The target was a bacterial EVE domain-containing protein.

Target sequence: MARNYWLMKCEPTAYTIANLARDGSTSWEGVRNYQARNFMRDTMKVGDAVLFYASNAEPSGVTGIAKVSREAHPDHYAWKKGHKYFDPKSTKTDPIWHMVEISFVEQFPDTLPLSTLKATKALRNMMVTKKGSRLSIQPVTKAEFNIVVHLGRSAPASTDTPTH

Starting minibinder sequence: QDEPDKPFTEKERKEFEKFLKLLAKHAEDKNIREAAEFLLKRLEAGYPGIENFIRDLFEENKDELIEKGLISKDGKFLQ

Predicted complex (target, then binder):
Amino acid sequence: MARNYWLMKCEPTAYTIANLARDGSTSWEGVRNYQARNFMRDTMKVGDAVLFYASNAEPSGVTGIAKVSREAHPDHYAWKKGHKYFDPKSTKTDPIWHMVEISFVEQFPDTLPLSTLKATKALRNMMVTKKGSRLSIQPVTKAEFNIVVHLGRSAPASTDTPTH
Amino acid sequence: QDEPDKPFTEKERKEFEKFLKLLAKHAEDKNIREAAEFLLKRLEAGYPGIENFIRDLFEENKDELIEKGLISKDGKFLQ
């Protein structure tokens, strides 16, 4: 079964990888960019892997790993009058905005900084390392995901032995 | 099973610590300086699994240090 790999940005003042570890899972609401919405609605599947990226932080960077645990469904905050995510153009019968649920997998021992990602030649094509990359949900290749996870952990995760 | 990084010998560890310090101080690219600082902290703390990233950083950036006269063409440290 093929799966996709993603990077998802969140400011630490709103929600952190430690908050996700505490909660187990969270809804990813409030996405109001059409391209990011399209990734969630059209491409993202349960079981997809997620790099949890802390934006506007010191340092900004990848803080851990999550997985998609619920497929895209309407972002109900778009219907909540007075809420910061309210959008009167989005209706229950024709919802514009969607959200997914993600679940905690792993927290890195410290933030893997954006500067380290930019300094890693094998990641030169990774969207987050390029100038003008403002998209909060970005596709990541399997190879890029594996490099980031390896560098973030400092060692491979211990898994089942293959000696069966 | 996975391809684990080859551990540094004692001599290699000391040499790469010097390399990372030179890079953190002298590299013109801010991202390279900050990456060198990050990796140096992990190396000094004894974190495993960063050796190949440090080797790659050396190979990709040694020419700048050679040009600045900080290491020799064969990779030996100049003062």

Every structure and binding outcome described here was computed rather than measured.

## Candidate 1: Glu34Gln and Phe53Met

In the binder's second helix, Glu34 hydrogen-bonded to the target's Ser115. In its third, Phe53 lay against the target's Ile147, His150 and Leu151. With both swapped, predicted binding fell below that of the starting design, which remained the running best. The complex could not be modelled reliably, so new contacts were unknown. Flexible methionine may have covered that largely hydrophobic patch less well than a ring, though losing the glutamate's charge could also have mattered.

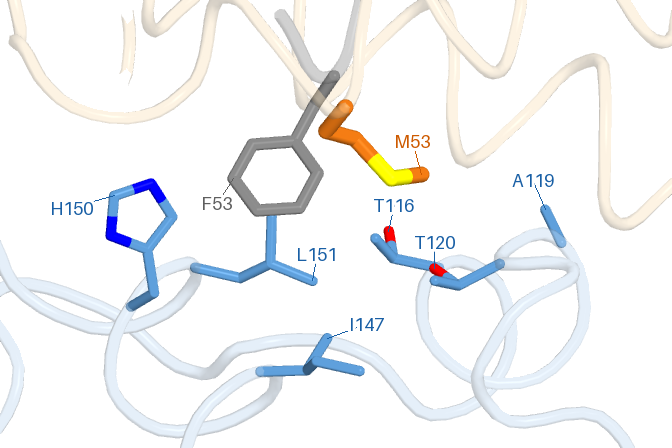
Phe53Met, with the old side chain gray, the new one orange and target residues, including Ile147, His150 and Leu151, blue. Here and below, any dashes link polar atoms that lie close in one sampled model; some don't hold up in repeat predictions, and the text doesn't count them.

## Candidate 2: Ala35Ile and Glu60Ala

The binder's Ala35, in the second helix, rested against the target's Thr116, while Glu60, in the third, met the target's Lys121. These swaps were predicted to weaken binding greatly, and no dependable arrangement emerged. Branched isoleucine may have crowded a space suited to a methyl group, and alanine removed a negative charge beside a lysine.

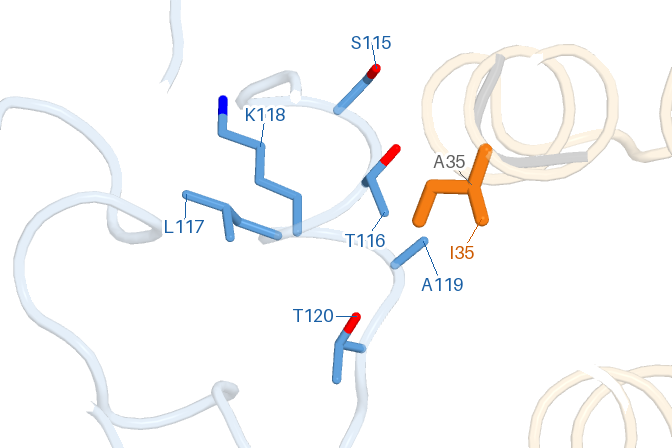
Ala35Ile, overlaid on the earlier pose, near the target's Ser115, Thr116 and Ala119.

## Candidate 3: Ala35Tyr and Phe53Leu

These swaps altered the binder's contacts with the target's Thr116 and its Ile147, His150 and Leu151 patch, respectively. With them in place, the binder was expected to underperform the running best by a wide margin. Its placement was uncertain. Tyrosine at 35 may have been too bulky, or leucine at 53 too small.

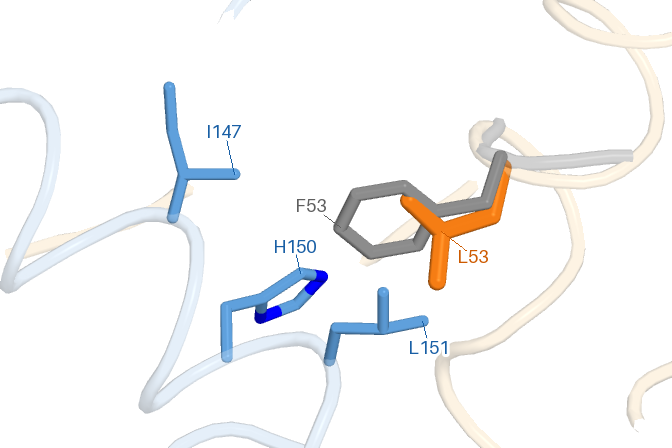
Phe53Leu, overlaid on the earlier pose, beside the target's Ile147, His150 and Leu151.

## Candidate 4: Arg42Met and Glu60Ile

The binder's Arg42, in the second helix, formed a salt bridge with the target's Asp110 and hydrogen bonds to its Ser154 and the backbone of Leu151 and Gly152. Glu60 touched the target's Lys121. Bearing both swaps, the binder had much weaker predicted binding and no trustworthy docking position. Two charged side chains had become hydrophobic beside polar partners, and either change could have been costly.

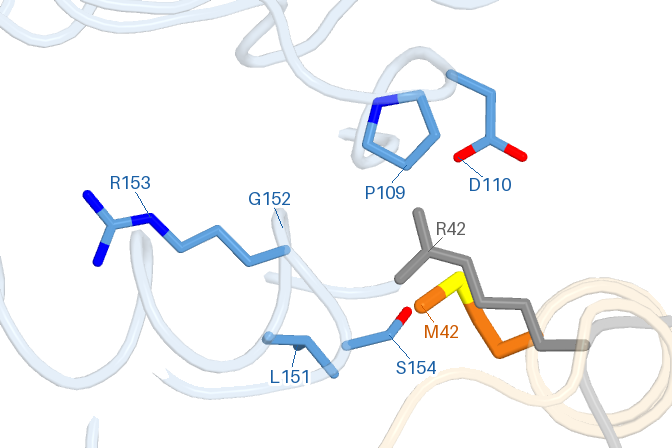
Arg42Met, overlaid on the earlier pose, near the target's Asp110, Leu151, Gly152 and Ser154.

## Candidate 5: Ile32Leu and Arg42Ile

The binder's Ile32, in the second helix, leaned on the target's Ala119, while Arg42 held its polar network around the target's Asp110. Modelled engagement dropped sharply, and the interface was unresolved. Isoleucine could not reproduce arginine's hydrogen bonds, but the altered shape at 32 may also have contributed.

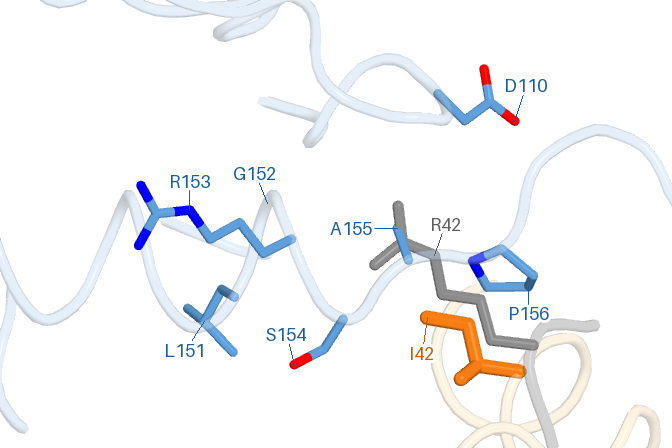
Arg42Ile beside the target's Asp110 and the stretch from Leu151 to Pro156.

## Candidate 6: Asn31Gln and Phe38Arg

Both positions lay in the binder's second helix. Asn31 touched the target's Ser115 and Lys118, and Phe38 covered its Leu112, Pro113 and Thr116. Predicted binding was far poorer than that of the running best, with no credible bound structure. A charge on that mostly nonpolar surface was a plausible cause, although the longer amide at 31 was not tested separately.

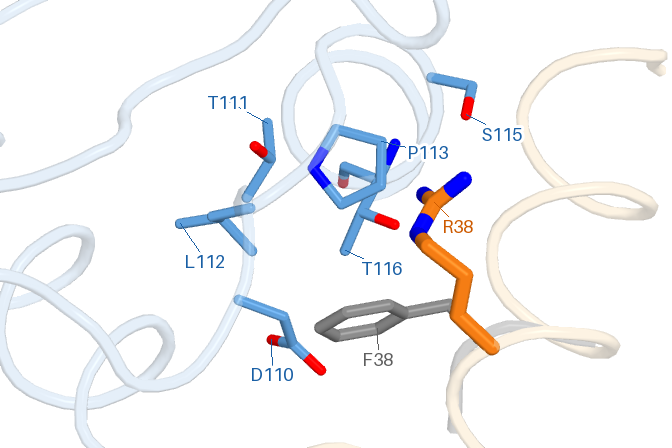
Phe38Arg, overlaid on the earlier pose, near the target's Leu112, Pro113 and Thr116.

## Candidate 7: Ala35Ser and Phe38Lys

The binder's Ala35 and Phe38 shared the target's Thr116, with the ring also reaching Leu112 and Pro113. The swaps were predicted to weaken binding severely, again leaving the complex undefined. Both made a nonpolar contact more polar, probably a poor trade because burying polar groups strips away their water.

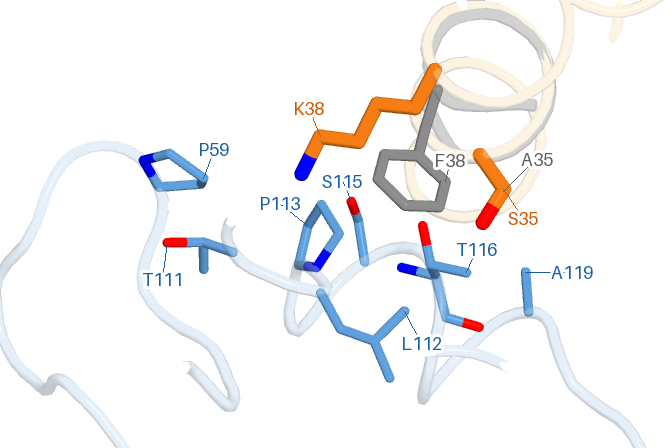
Phe38Lys and Ala35Ser, overlaid on the earlier pose, near the target's Leu112, Pro113, Thr116 and Ala119.

## Candidate 8: Asp5Ser and Phe38Tyr

The binder's Asp5, in the opening loop, only grazed the target's His150, while Phe38 sat on the target's Leu112, Pro113 and Thr116. This candidate was expected to outbind the running best by a large margin, and both swaps were carried forward.

Ser5 made no lasting target contact. Tyr38 kept the ring's contacts and added a hydrogen bond to the backbone of the target's Leu151. The binder's Arg42 lost its salt bridge to the target's Asp110 but gained a hydrogen bond to the Arg153 backbone. Adding a polar anchor while preserving aromatic packing probably helped, though Tyr38 was not tested alone.

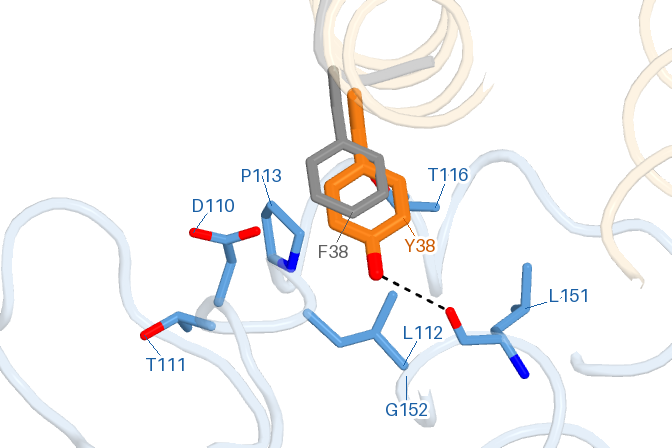
Phe38Tyr among the target's Leu112, Pro113, Thr116 and Leu151.

## Candidate 9: Glu44Arg and Tyr47Ser

The binder's Glu44, in the second helix, had no persistent target partner. Tyr47, in the following loop, lay against the target's Pro109 and Ser154. Bearing these swaps, the binder was predicted to bind less strongly, and the running best stood.

Arg44 also made no lasting contact, Ser47 only brushed the target's Ser154, and the binder's Pro48 picked up the target's Ala155. Lost ring packing may have gone uncompensated in this setting, or the charge reversal may have acted indirectly.

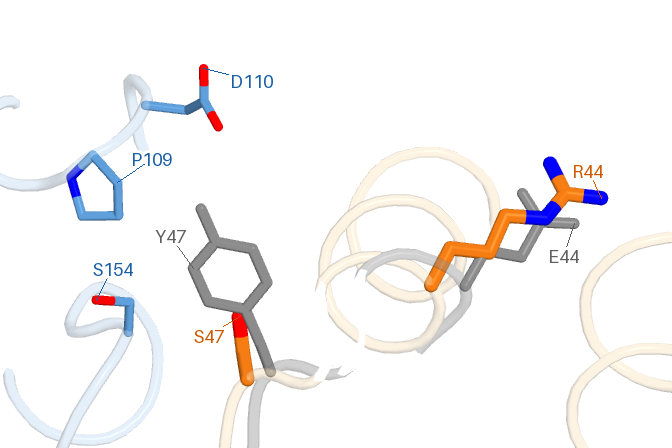
Tyr47Ser and Glu44Arg, with the target's Pro109, Asp110 and Ser154.

## Candidate 10: Gln1Asn and Arg42Ala

The binder's terminal Gln1 skimmed the target's Asn146, and Arg42 hydrogen-bonded to the backbone of the target's Gly152 and Arg153. Modelled engagement was reduced, so neither swap was kept.

Asn1 had no regular partner, and Ala42 made only glancing contact with the target's Ser154 and Pro156. The binder's Tyr38 and Lys41 gained contacts with the target's Ala155 and Pro156, respectively, while Tyr47 lost the target's Pro109. The new packing apparently did not repay the lost interactions here.

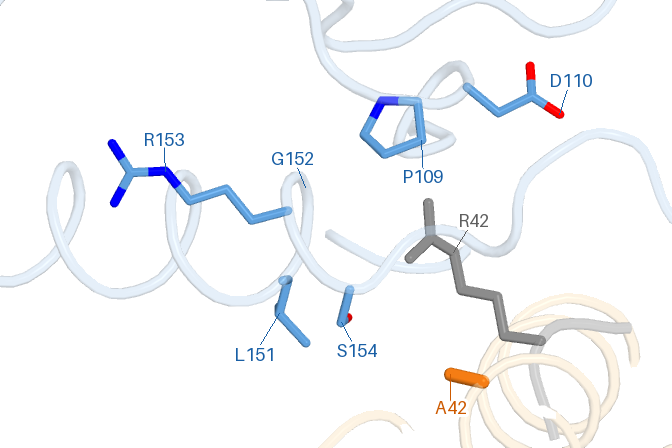
Arg42Ala near the target's Gly152, Arg153 and Ser154.

## Candidate 11: Tyr38Arg and Tyr47Glu

The binder's Tyr38 covered the target's Leu112, Pro113 and Thr116 and bonded to its Leu151 backbone, while Tyr47 met the target's Pro109 and Ser154. Predicted binding was far below that of the running best, with no reliable model of the complex. Arginine again seemed ill-suited to position 38, and glutamate at 47 may have been repelled by the target's Asp110.

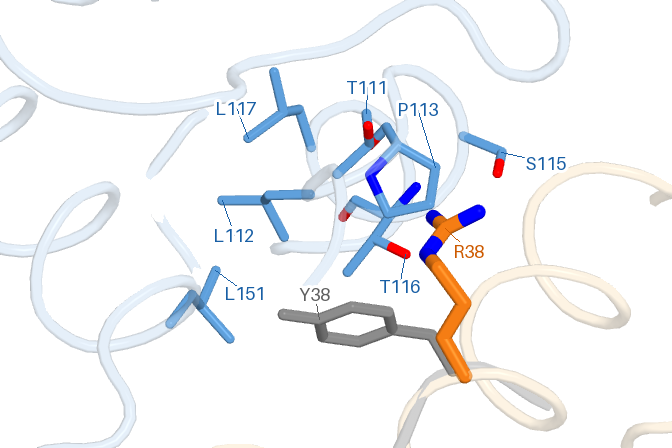
Tyr38Arg, overlaid on the earlier pose, near the target's Leu112, Pro113, Thr116 and Leu151.

## Candidate 12: Glu34Arg and Tyr47Lys

The binder's Glu34 hydrogen-bonded to the target's Ser115, and Tyr47 rested on the target's Pro109 and Ser154. These swaps were predicted to weaken binding greatly, and the docking was uncertain. Arginine could not accept a hydrogen bond as glutamate could, and a long, charged side chain may have fitted poorly at 47.

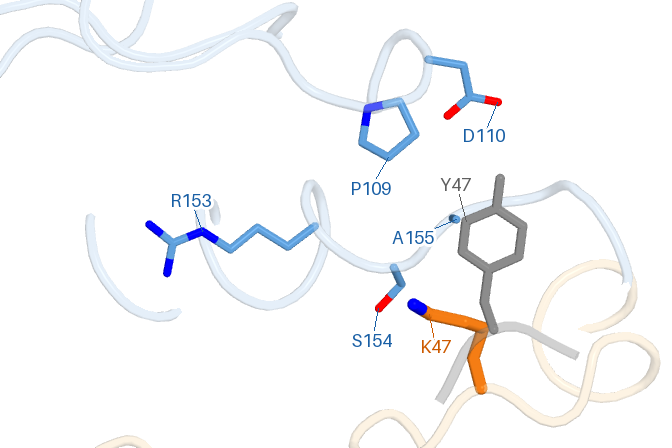
Tyr47Lys near the target's Pro109, Asp110 and Ser154.

## Candidate 13: Arg42Ala and Tyr47Ser

The binder's Arg42 bonded to the backbone of the target's Gly152 and Arg153, while Tyr47 touched the target's Pro109 and Ser154. With both shortened, the binder was expected to outbind the running best, and it took over that role.

Ala42 and Ser47 both settled against the target's Ser154, with Ser47 hydrogen-bonding to its backbone. The binder's Tyr38 also reached the target's Ala155. Each swap had appeared in a poorer candidate with a different partner. Removing both large side chains together may have let this stretch of the target nestle closer, which shows why a swap's value can depend on its neighbors.

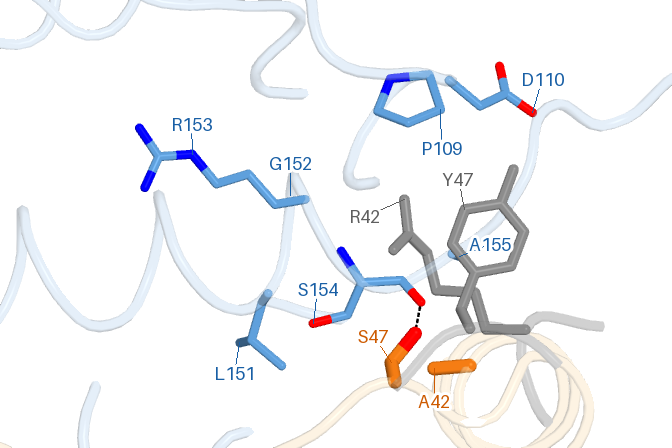
Arg42Ala and Tyr47Ser around the target's Gly152, Arg153, Ser154 and Ala155.

## Candidate 14: Asp2Glu and Ile50Phe

The binder's Asp2, in the opening loop, had no consistent target contact. Ile50, in the third helix, lightly touched the target's His150 and Ser154. Bearing these swaps, the binder was predicted to bind much less strongly, and both were dropped.

Glu2 still found no partner. Phe50 pressed against the target's Leu151 and Ser154, but the binder's Ala42 and Ser47 lost their packing with Ser154. The ring may have wedged apart the close fit, gaining contacts at its neighbors' expense.

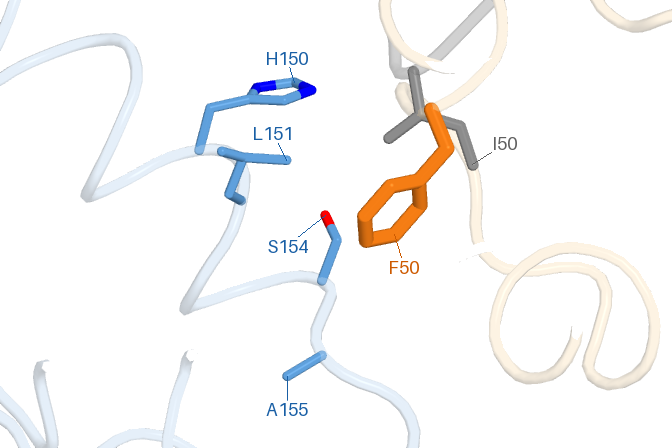
Ile50Phe beside the target's His150, Leu151, Ser154 and Ala155.

## Candidate 15: Tyr38Thr and Phe53Tyr

The binder's Tyr38 spanned the target's Leu112, Pro113, Thr116 and Ala155 and bonded to its Leu151 backbone. Phe53 lay against the target's Thr120, Ile147 and Leu151. Modelled engagement fell steeply, leaving no convincing bound structure, and the running best stood. Threonine probably lacked the ring's reach, while tyrosine at 53 may have buried a hydroxyl without a partner.

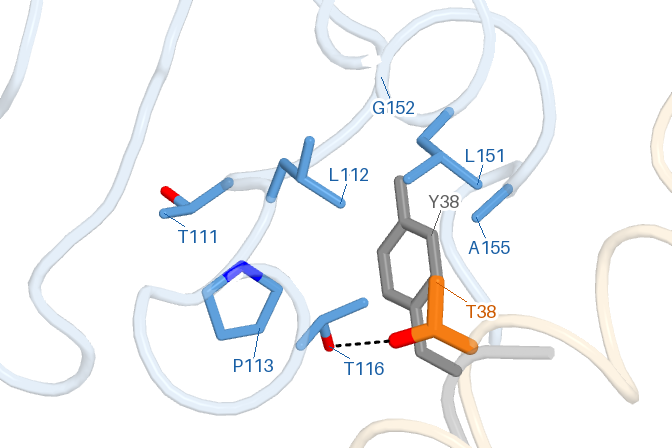
Tyr38Thr near the target's Leu112, Pro113, Thr116 and Leu151.

## The final design

Candidate 13 was the overall best, carrying Asp5Ser, Phe38Tyr, Arg42Ala and Tyr47Ser. Its interface was modelled with confidence, and its predicted binding far exceeded that of the starting design.

Final sequence: QDEPSKPFTEKERKEFEKFLKLLAKHAEDKNIREAAEYLLKALEAGSPGIENFIRDLFEENKDELIEKGLISKDGKFLQ

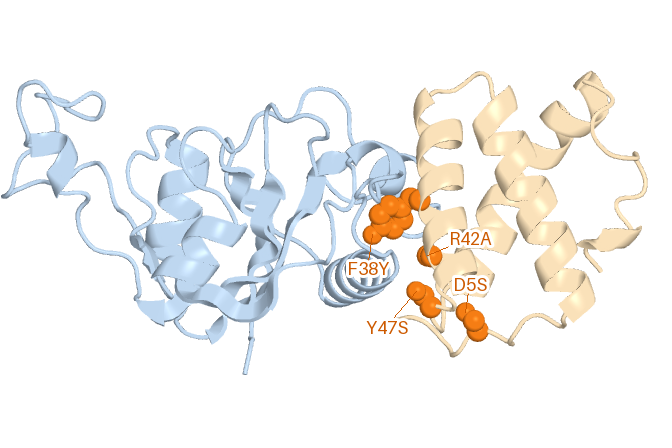
The final complex, with the target pale blue, the binder pale orange and the side chains changed from the start as orange spheres.

The predictions favored two aromatic anchors on the binder: Tyr38, covering the target's Leu112, Pro113 and Thr116 while bonding to its Leu151 backbone, and Phe53, against the target's Thr120, Ile147 and Leu151. They also favored small side chains at binder positions 42 and 47 together, with alanine and serine fitting around the target's Ser154.

The favored design kept Asn31, Ile32, Glu34 and Ala35 along the target's helix from Ser115 to Ala119, with Glu34 supplying a hydrogen bond. The backbone of binder residues 48 and 49 bonded to the target's His150, and the binder's acidic Asp56 and Glu60 met the target's Lys121.

The predictions disfavored candidates that put charge at binder positions 38 or 47, added bulk at 35 or 50, placed larger hydrophobic residues at 42, or replaced Glu34, Phe53 or Glu60. Because every swap came in a pair, these were patterns to avoid rather than verdicts on single residues.